The starting design is an antibody Fv that sits across several helices and loops of its target, arsenate reductase from Pseudomonadota. Every structure and outcome described here is computed, and none has been measured.

Target sequence: MITYWHNPRCSKSRAGLAFFEEKGVTVDVRLYQKDGPTLAELTKVQALLDVPAIQMMRRKDALFKELNLSADMDDAALLAAMAEHPALIERPIAFTATTARIGRPTEALAELL

Starting design: VH: QVQLVQSGAEVKKPGASVKVSCKASGYSLAGRTMNWMRQAPGQGLEWMGWIFWGDAPTTYADKFQGRVTFTLDTSISTAYMELSRLRSDDTAVYYCARGKWGVTDYGNYWGQGTLVTVSS VL: DVVMTQSPLSLPVTLGQPASISCRSSQSLLFIAGLQLLHWYLQKPGQSPQLLIYLASNRASGVPDRFSGSGSGTDFTLKISRVEAEDVGVYYCMQVTQARKTFGQGTKLEIK

This is the structural model for those sequences.
């Protein structure tokens, strides 16, 4: 089962869904900006991605600056910020029980198949 | 095992520049910051700033703005700190320290220190 | 910048006795989800600093449980339940709010 954190307003997020649809793969779509991931879920997804929390974030977004966040903050703090403010989460992110990928580029999502 | 190894001690004259290296091994530097601190003899720790392995702007403490430059050479996993227009009160041990990884990786990752002595 | 003020600056302690070090910040270090953005370091004689406590109350890897941290907002405390000879050195608090970091002045702990 693939869980897909989707933002319908984002072209890369739509492209990732189209990628799975073209391959005949059904994903469990989560509109993560309305149904925000918990801190526990974000922590699990970070572990599956095996990247620093800053790489899961839209660091160039105005909200990042408005919240006075920085790349040098502890991962615990950045994950907490993403849980509080889901708009900070990079999209799309797709994952299984064992593997996660950020769909940038879109073809990175193939590693979930 | 994560390790930060700094370049050796230096003796400089006032007005010169010094460049301290900090070589990282045992982990990926992508998405990480490298912090620089210093400690004058008998004094406390002073934060100088950090550089990000990525596209984020380098951050310098106000006291060092205009005299310090941080750079990276990713091909050899090495960070550099260059301090220009040295004064006698820049005599200190200079440290690099890496940023944290994940929520559970809170180990001690400081370099061994580099003594820079500025004297005429 | 956020100013960090430690007390005492010198702390002579008898072996086996408790020790307590205070750190106060000029601004609240409270962050999202109740996180307190403060770390404690120990610099033993002749060594690089080492992390003891992160985010006010969490022990770093390999730190004995006789060390504990507490506090919130602007007032923070490091406690050592029973001082051992290896605990000698200078203790620093550091605020880690956003891009700019600042250290306290240091507290020198020594055995009397």
């Amino acid at each position: 089962m693939i869980t897909y954190w989707h933002n319908p307003r984002c072209s890369k997020s739509r492209a990732g869904l189209a990628f799975f649809e073209e391959k005949g793969v059904t994903v469990d779509v989560r509109l993560y900006q309305k149904d925000g991931p918990t801190l526990a879920e974000l922590t699990k997804v970070q572990a599956l991605l095996d990247v620093p929390a800053i790489q899961m974030m839209r660091r160039k977004d105005a909200l990042f600056k408005e919240l006075n966040l920085s790349a040098d903050m502890d991962d615990a703090a950045l994950l907490a910020a993403m849980a509080e403010h889901p708009a900070l989460i990079e999209r799309p992110i797709a994952f299984t029980a064992t593997t996660a990928r950020i769909g940038r580029p879109t073809e990175a999502l193939a590693e979930l198949l | 095992q994560v390790q930060l190894v700094q370049s050796g001690a230096e003796v400089k004259k006032p007005g010169a520049s010094v460049k301290v290296s900090c070589k990282a091994s045992g982990y990926s530097l992508a998405g990480r910051t490298m912090n620089w601190m210093r400690q004058a003899p008998g004094q406390g720790l002073e934060w100088m700033g950090w550089i990000f392995w990525g596209d984020a702007p380098t951050t310098y403490a106000d006291k060092f703005q205009g005299r310090v430059t941080f750079t990276l050479d990713t091909s050899i996993s090495t960070a550099y700190m260059e301090l220009s227009r040295l004064r006698s009160d820049d005599t200190a041990v200079y440290y690099c320290a890496r940023g944290k990884w994940g929520v559970t990786d809170y180990g001690n990752y400081w370099g061994q220190g580099t003594l820079v002595t500025v004297s005429s | 910048d956020v100013v960090m003020t430690q007390s005492p600056l010198s702390l002579p302690v008898t072996l086996g006795q408790p020790a307590s070090i205070s750190c106060r910040s000029s601004q609240s270090l409270l962050f999202i989800a109740g996180l307190q953005l403060l770390h404690w370091y120990l610099q033993k004689p002749g060594q690089s600093p080492q992390l003891l406590i992160y985010l006010a109350s969490n022990r770093a890897s390999g730190v004995p449980d006789r060390f504990s941290g507490s506090g919130s907002g602007t007032d923070f405390t490091l406690k050592i339940s029973r001082v051992e000879a290896e605990d000698v050195g200078v203790y620093y608090c550091m605020q880690v709010t956003q891009a700019r970091k600042t250290f306290g002045q240091g507290t020198k702990l020594e055995i009397k």

Binder residues are marked HC (heavy chain) or LC (light chain), and unmarked residues belong to the target. Numbering runs sequentially along each chain, without an antibody scheme.

At the centre is an acidic target loop: D72 meets HC T33, HC N35, HC W50 and LC K101, while D74 meets HC Y106 and LC H39. On one side, the heavy chain reaches P52, I54 and R59. On the other, CDR-L1 covers L69, M73 and an alanine-rich helix.

The first candidate pairs HC F52Y with LC L55T. The phenylalanine, in CDR-H2, rests against I54, R59 and A71, and the leucine, in CDR-L2, only grazes D74 and A76. The pair ranks lower than the start, which remains the running best. The tyrosine loses R59, the threonine just brushes D74, and HC Y106 no longer leans on D74. The added hydroxyl may fit poorly, but either swap could be responsible.

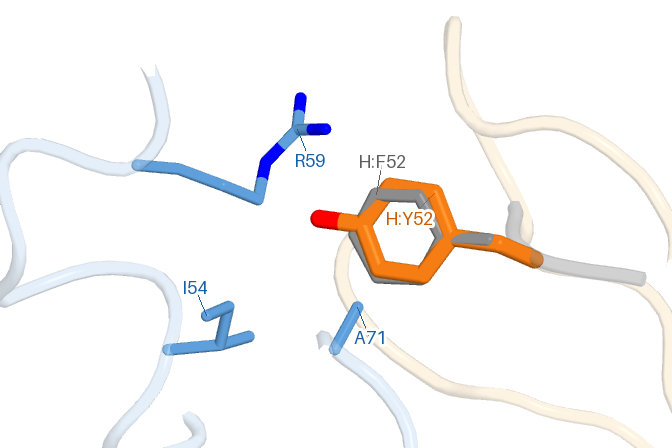
HC F52Y with target I54, R59 and A71; in close-ups the old side chain is gray, the new one orange and target residues blue. The close-ups each come from a single predicted structure, whose polar contacts are dashed; the text goes by what most predictions agree on, which may be fewer bonds.

HC G99K adds a side chain in CDR-H3, where glycine makes only faint contact with D72. Predicted affinity rises, and this becomes the running best. The lysine forms salt bridges with D72 and D74 and hydrogen-bonds to the D72 backbone, while HC W101 gains a hydrogen bond to D50. A long, positive side chain probably fills unused space beside the two carboxylates.

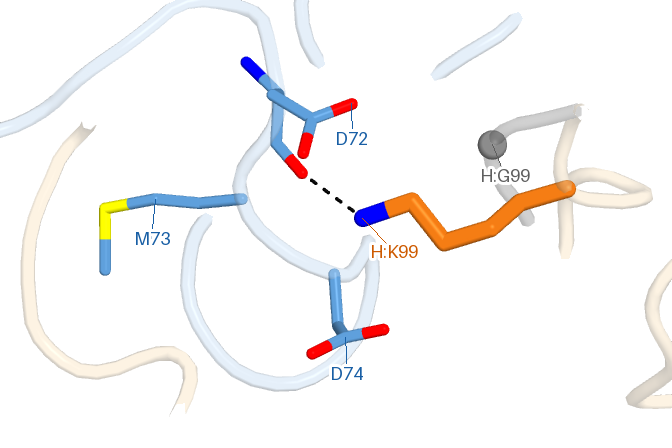
HC G99K with target D72, M73 and D74.

With that lysine in place, the next candidate combines HC W101K and LC L37W. The CDR-H3 tryptophan lies over D50, V51 and P52, and the CDR-L1 leucine skims M73 and A77. The modelled interaction gets far weaker, and both swaps are dropped. No reliable pose emerges, so lost aromatic packing and crowding by the new tryptophan are only possible explanations.

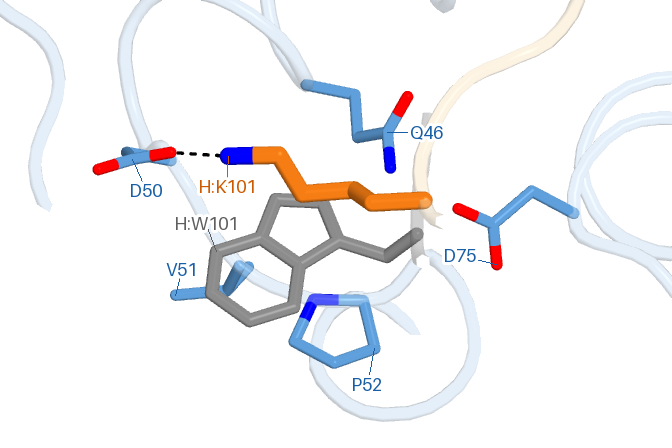
HC W101K with target Q46, D50, V51, P52 and D75.

LC L55K puts a positive charge in place of the leucine that grazes D74 and A76. This candidate ranks far lower. The lysine remains at the margin and forms no salt bridge. Elsewhere, the HC K99 salt bridge to D72 disappears, as do hydrogen bonds from HC A30 to Q55 and HC W101 to D50. The harm looks indirect, and a nearby acid is apparently not enough to make a lysine useful.

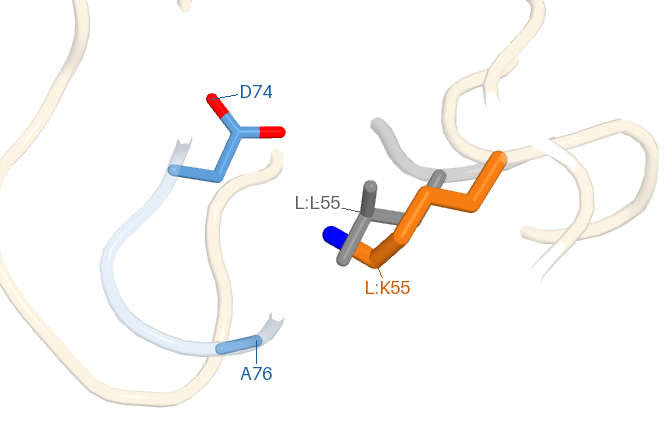
LC L55K with target D74 and A76.

HC W50R replaces the CDR-H2 tryptophan lying against A71 and D72. Predicted affinity falls sharply, and the Fv cannot be placed with confidence. Arginine could in principle pair with D72, but it probably cannot supply the broad, flat surface that the indole offers this loop.

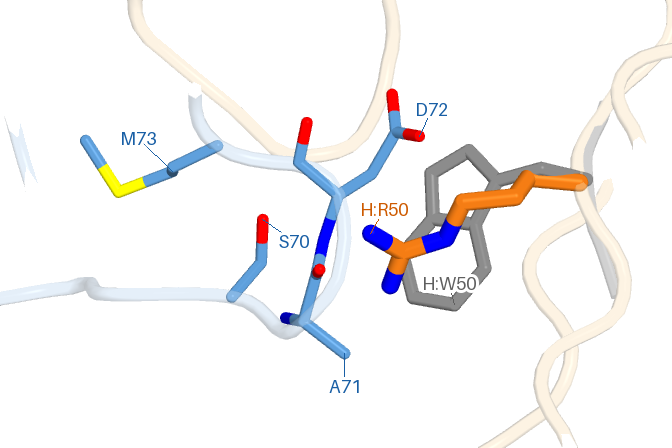
HC W50R, laid onto the earlier design's pose, with target S70, A71, D72 and M73.

LC F31M and LC K101R come together. The CDR-L1 phenylalanine nestles against L69, M73 and A77, and the CDR-L3 lysine forms a salt bridge with D72. The candidate is predicted to bind far worse, with no dependable pose. One swap preserves hydrophobicity and the other charge, which suggests that shape matters at one or both sites.

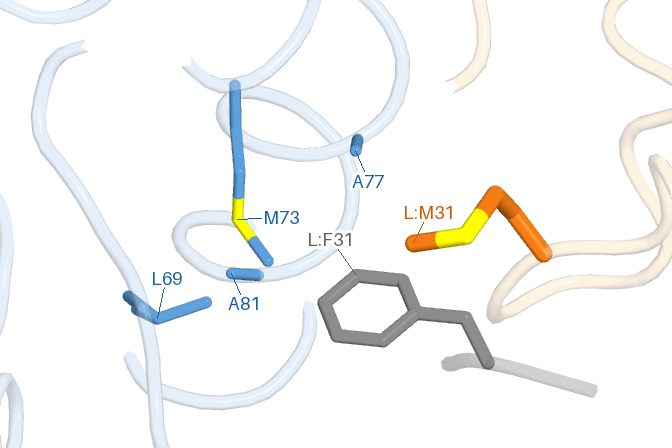
LC F31M with target L69, M73, A77 and A81.

LC T97D changes a CDR-L3 threonine that lightly touches N68. The ranking is about the same, and the swap is not kept. The aspartate has no stable target contact, although HC W50 picks up S70 and LC Q98 hydrogen-bonds to N68. The charge is probably tolerated because it sits at the edge of the interface.

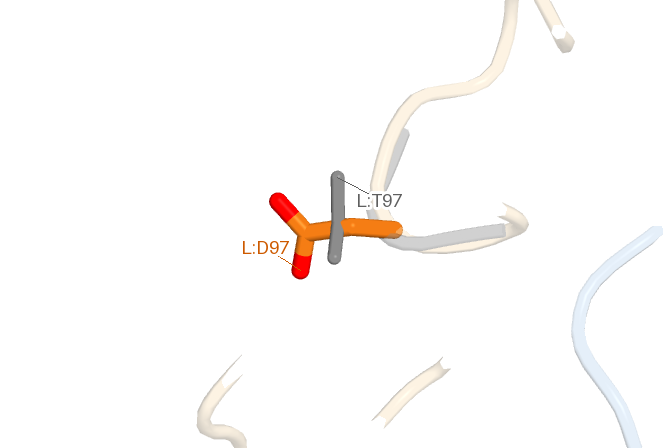
LC T97D, with no target residue close enough to draw.

LC F31I trades the ring against L69, M73 and A77 for a branched aliphatic side chain. It is predicted to destabilize the complex severely. There is no trustworthy pose to inspect, but isoleucine may be too short, or the wrong shape, to span this patch.

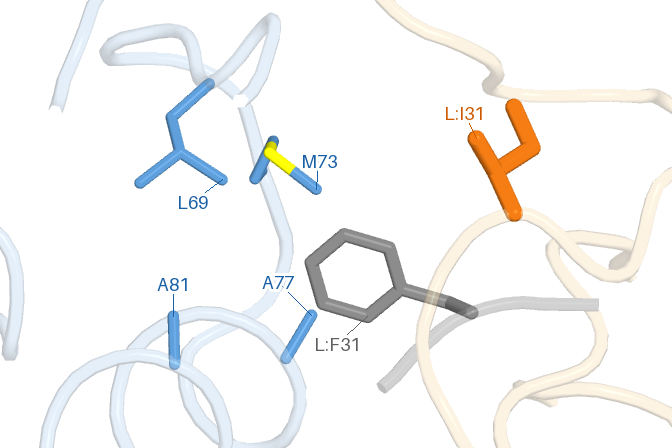
LC F31I, laid onto the earlier design's pose, with target L69, M73, A77 and A81.

LC F31M, now alone, offers the same patch a longer, flexible side chain in place of the ring. Predicted affinity falls steeply, and the pose is again uncertain. This swap is enough to account for the earlier paired result, leaving the effect of LC K101R unknown. Since neither aliphatic replacement works, the patch seems to need the aromatic ring.

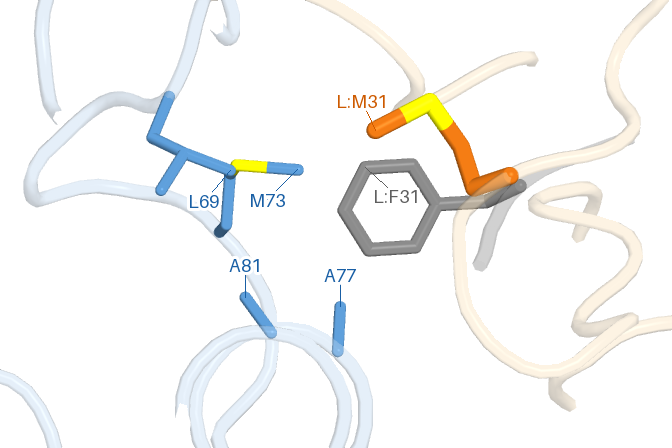
LC F31M as a single swap, with target L69, M73, A77 and A81.

Next come HC T33H and HC F52Y. The CDR-H1 threonine touches A71 and hydrogen-bonds to D72, while the phenylalanine contacts I54, R59 and A71. The candidate ranks far lower. The Fv shifts: both new side chains meet P52, the tyrosine hydrogen-bonds to Q55, and HC N35 loses its bond to D72. Larger residues may push the heavy chain off the central loop, though their effects cannot be separated.

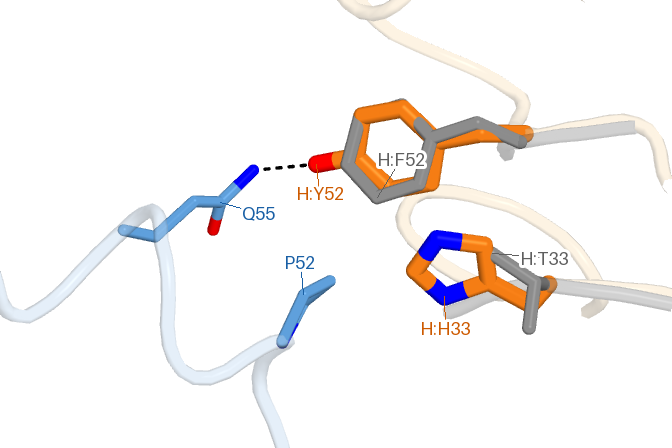
HC F52Y and HC T33H with target P52 and Q55, the old binder laid onto the new pose.

LC T97L makes the threonine at the fringe of N68 hydrophobic. The modelled interaction gets stronger, and the swap joins HC G99K in the running best. The leucine only brushes N68 and M73, but LC L37 now settles against A77. LC Q98 also bonds to N68, as it did without benefit alongside the aspartate. Better local packing is therefore the likelier reason, though the direct contacts explain little.

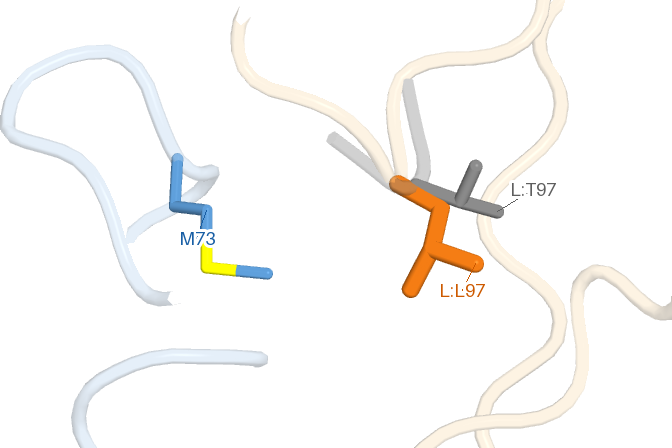
LC T97L with target M73.

HC N108Y enlarges a CDR-H3 residue that has no consistent target contact. Predicted affinity is essentially unchanged, so the asparagine stays. The tyrosine just reaches D72, while HC V103 loses contact with D75 and A76. The extra bulk seems to bring no net benefit.

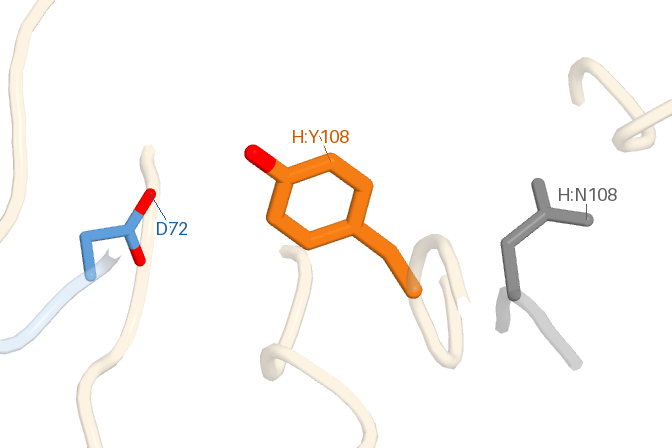
HC N108Y with target D72.

HC K99D reverses the charge of the lysine, which in the running best bonds to the D72 backbone and pairs with D74. The candidate is predicted to bind far worse and yields no reliable pose. Repulsion from the acidic loop is the likely cause, consistent with lysine ranking above glycine here.

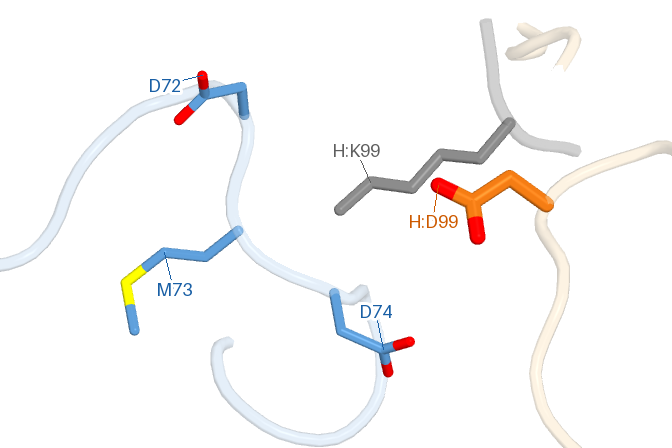
HC K99D with target D72, M73 and D74.

HC T33L and HC F52W revisit the threonine on A71 and D72 and the phenylalanine on I54, R59 and A71. The modelled interaction gets much weaker. Leucine touches D72 but cannot hydrogen-bond through its side chain, tryptophan exchanges A71 for Q55, and HC N35 loses its bond to D72. Both candidates that alter HC T33 disrupt these bonds to D72, a plausible cause, although both also alter HC F52.

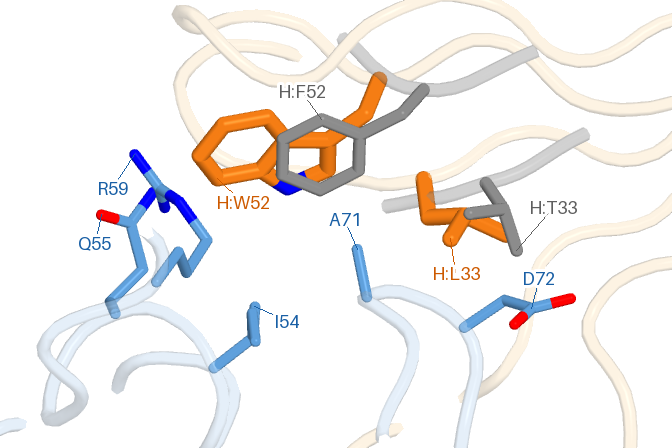
HC F52W and HC T33L with target I54, Q55, R59, A71 and D72.

HC P57E and LC I32W act on opposite flanks. The CDR-H2 proline has no lasting target contact, and the CDR-L1 isoleucine lies on A80, A81 and E84. The pair is predicted to stabilize the complex, and both enter the running best. The glutamate forms a salt bridge with R59, while the tryptophan keeps the helix contacts and extends to L67 and H85. LC L35 gains A76, and LC Q98 loses its bond to N68. Charge pairing and wider coverage could each help, but neither is tested alone.

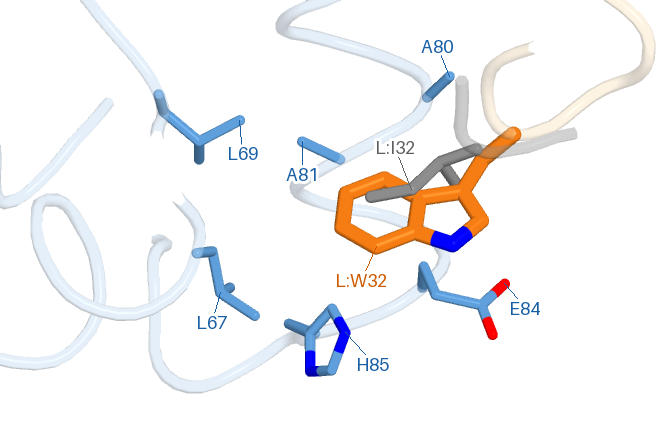
LC I32W with target L67, L69, A80, A81, E84 and H85.

HC W101F shrinks the aromatic residue resting on V51 and P52. The candidate ranks about level, and tryptophan is retained. The phenylalanine makes no steady contact, so this packing seems to contribute little here. The earlier drop with HC W101K may thus owe more to the added charge or to LC L37W.

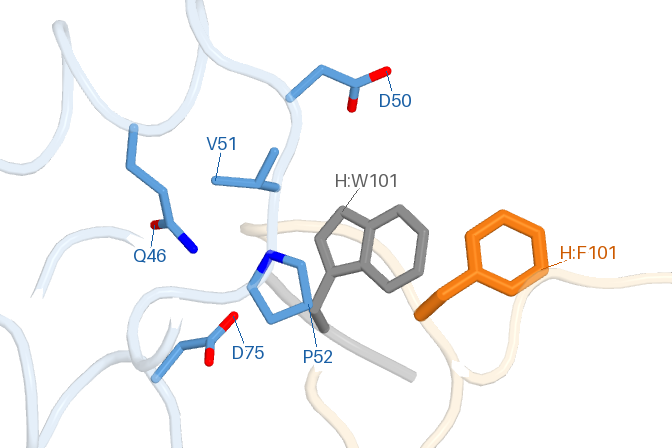
HC W101F with target Q46, D50, V51, P52 and D75.

HC Y106P replaces a CDR-H3 tyrosine that leans on D74 and hydrogen-bonds to it. Predicted affinity hardly moves, and the running best stands. Proline makes no stable target contact. Perhaps HC K99 and LC H39 already give D74 enough partners.

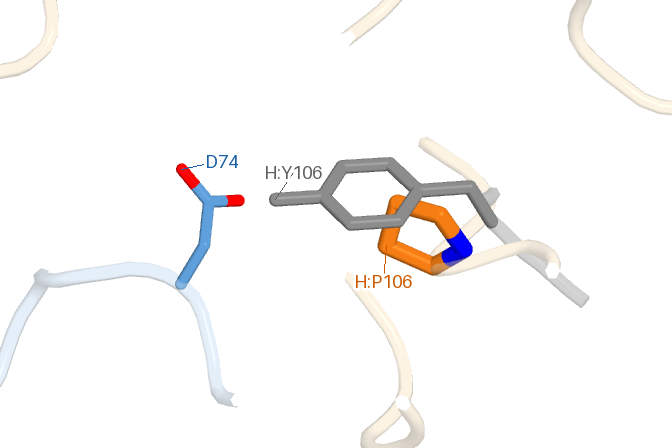
HC Y106P with target D74.

The best design overall carries HC P57E, HC G99K, LC I32W and LC T97L. It is predicted to bind far better than the start, and its interface is modelled with confidence.

Final design: VH: QVQLVQSGAEVKKPGASVKVSCKASGYSLAGRTMNWMRQAPGQGLEWMGWIFWGDAETTYADKFQGRVTFTLDTSISTAYMELSRLRSDDTAVYYCARKKWGVTDYGNYWGQGTLVTVSS VL: DVVMTQSPLSLPVTLGQPASISCRSSQSLLFWAGLQLLHWYLQKPGQSPQLLIYLASNRASGVPDRFSGSGSGTDFTLKISRVEAEDVGVYYCMQVLQARKTFGQGTKLEIK

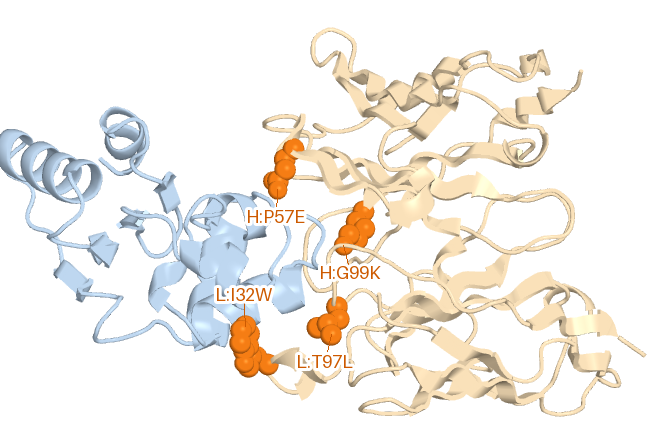
The final complex, with the target pale blue, the binder pale orange and side chains that differ from the start as orange spheres.

For this target, the predictions favor surrounding D72 and D74 with well-placed positive charges and hydrogen-bond donors: HC K99 and LC K101, supported by HC T33, HC N35 and LC H39. They also favor aromatic surfaces, with HC W50 against A71 and D72, and LC F31 on the patch around L69 and M73. Leucine is preferred at LC 97. On the flanks, an acid at HC 57 facing R59 and a tryptophan at LC 32 over the helix are favored as a pair.

The predictions argue against an acid at HC 99, arginine at HC 50, aliphatic residues at LC 31 and lysine at LC 55. They also disfavor enlarging HC T33 and HC F52 together, or combining HC W101K with LC L37W. There is more freedom elsewhere in CDR-H3, where HC W101F, HC Y106P and HC N108Y each leave predicted binding about the same.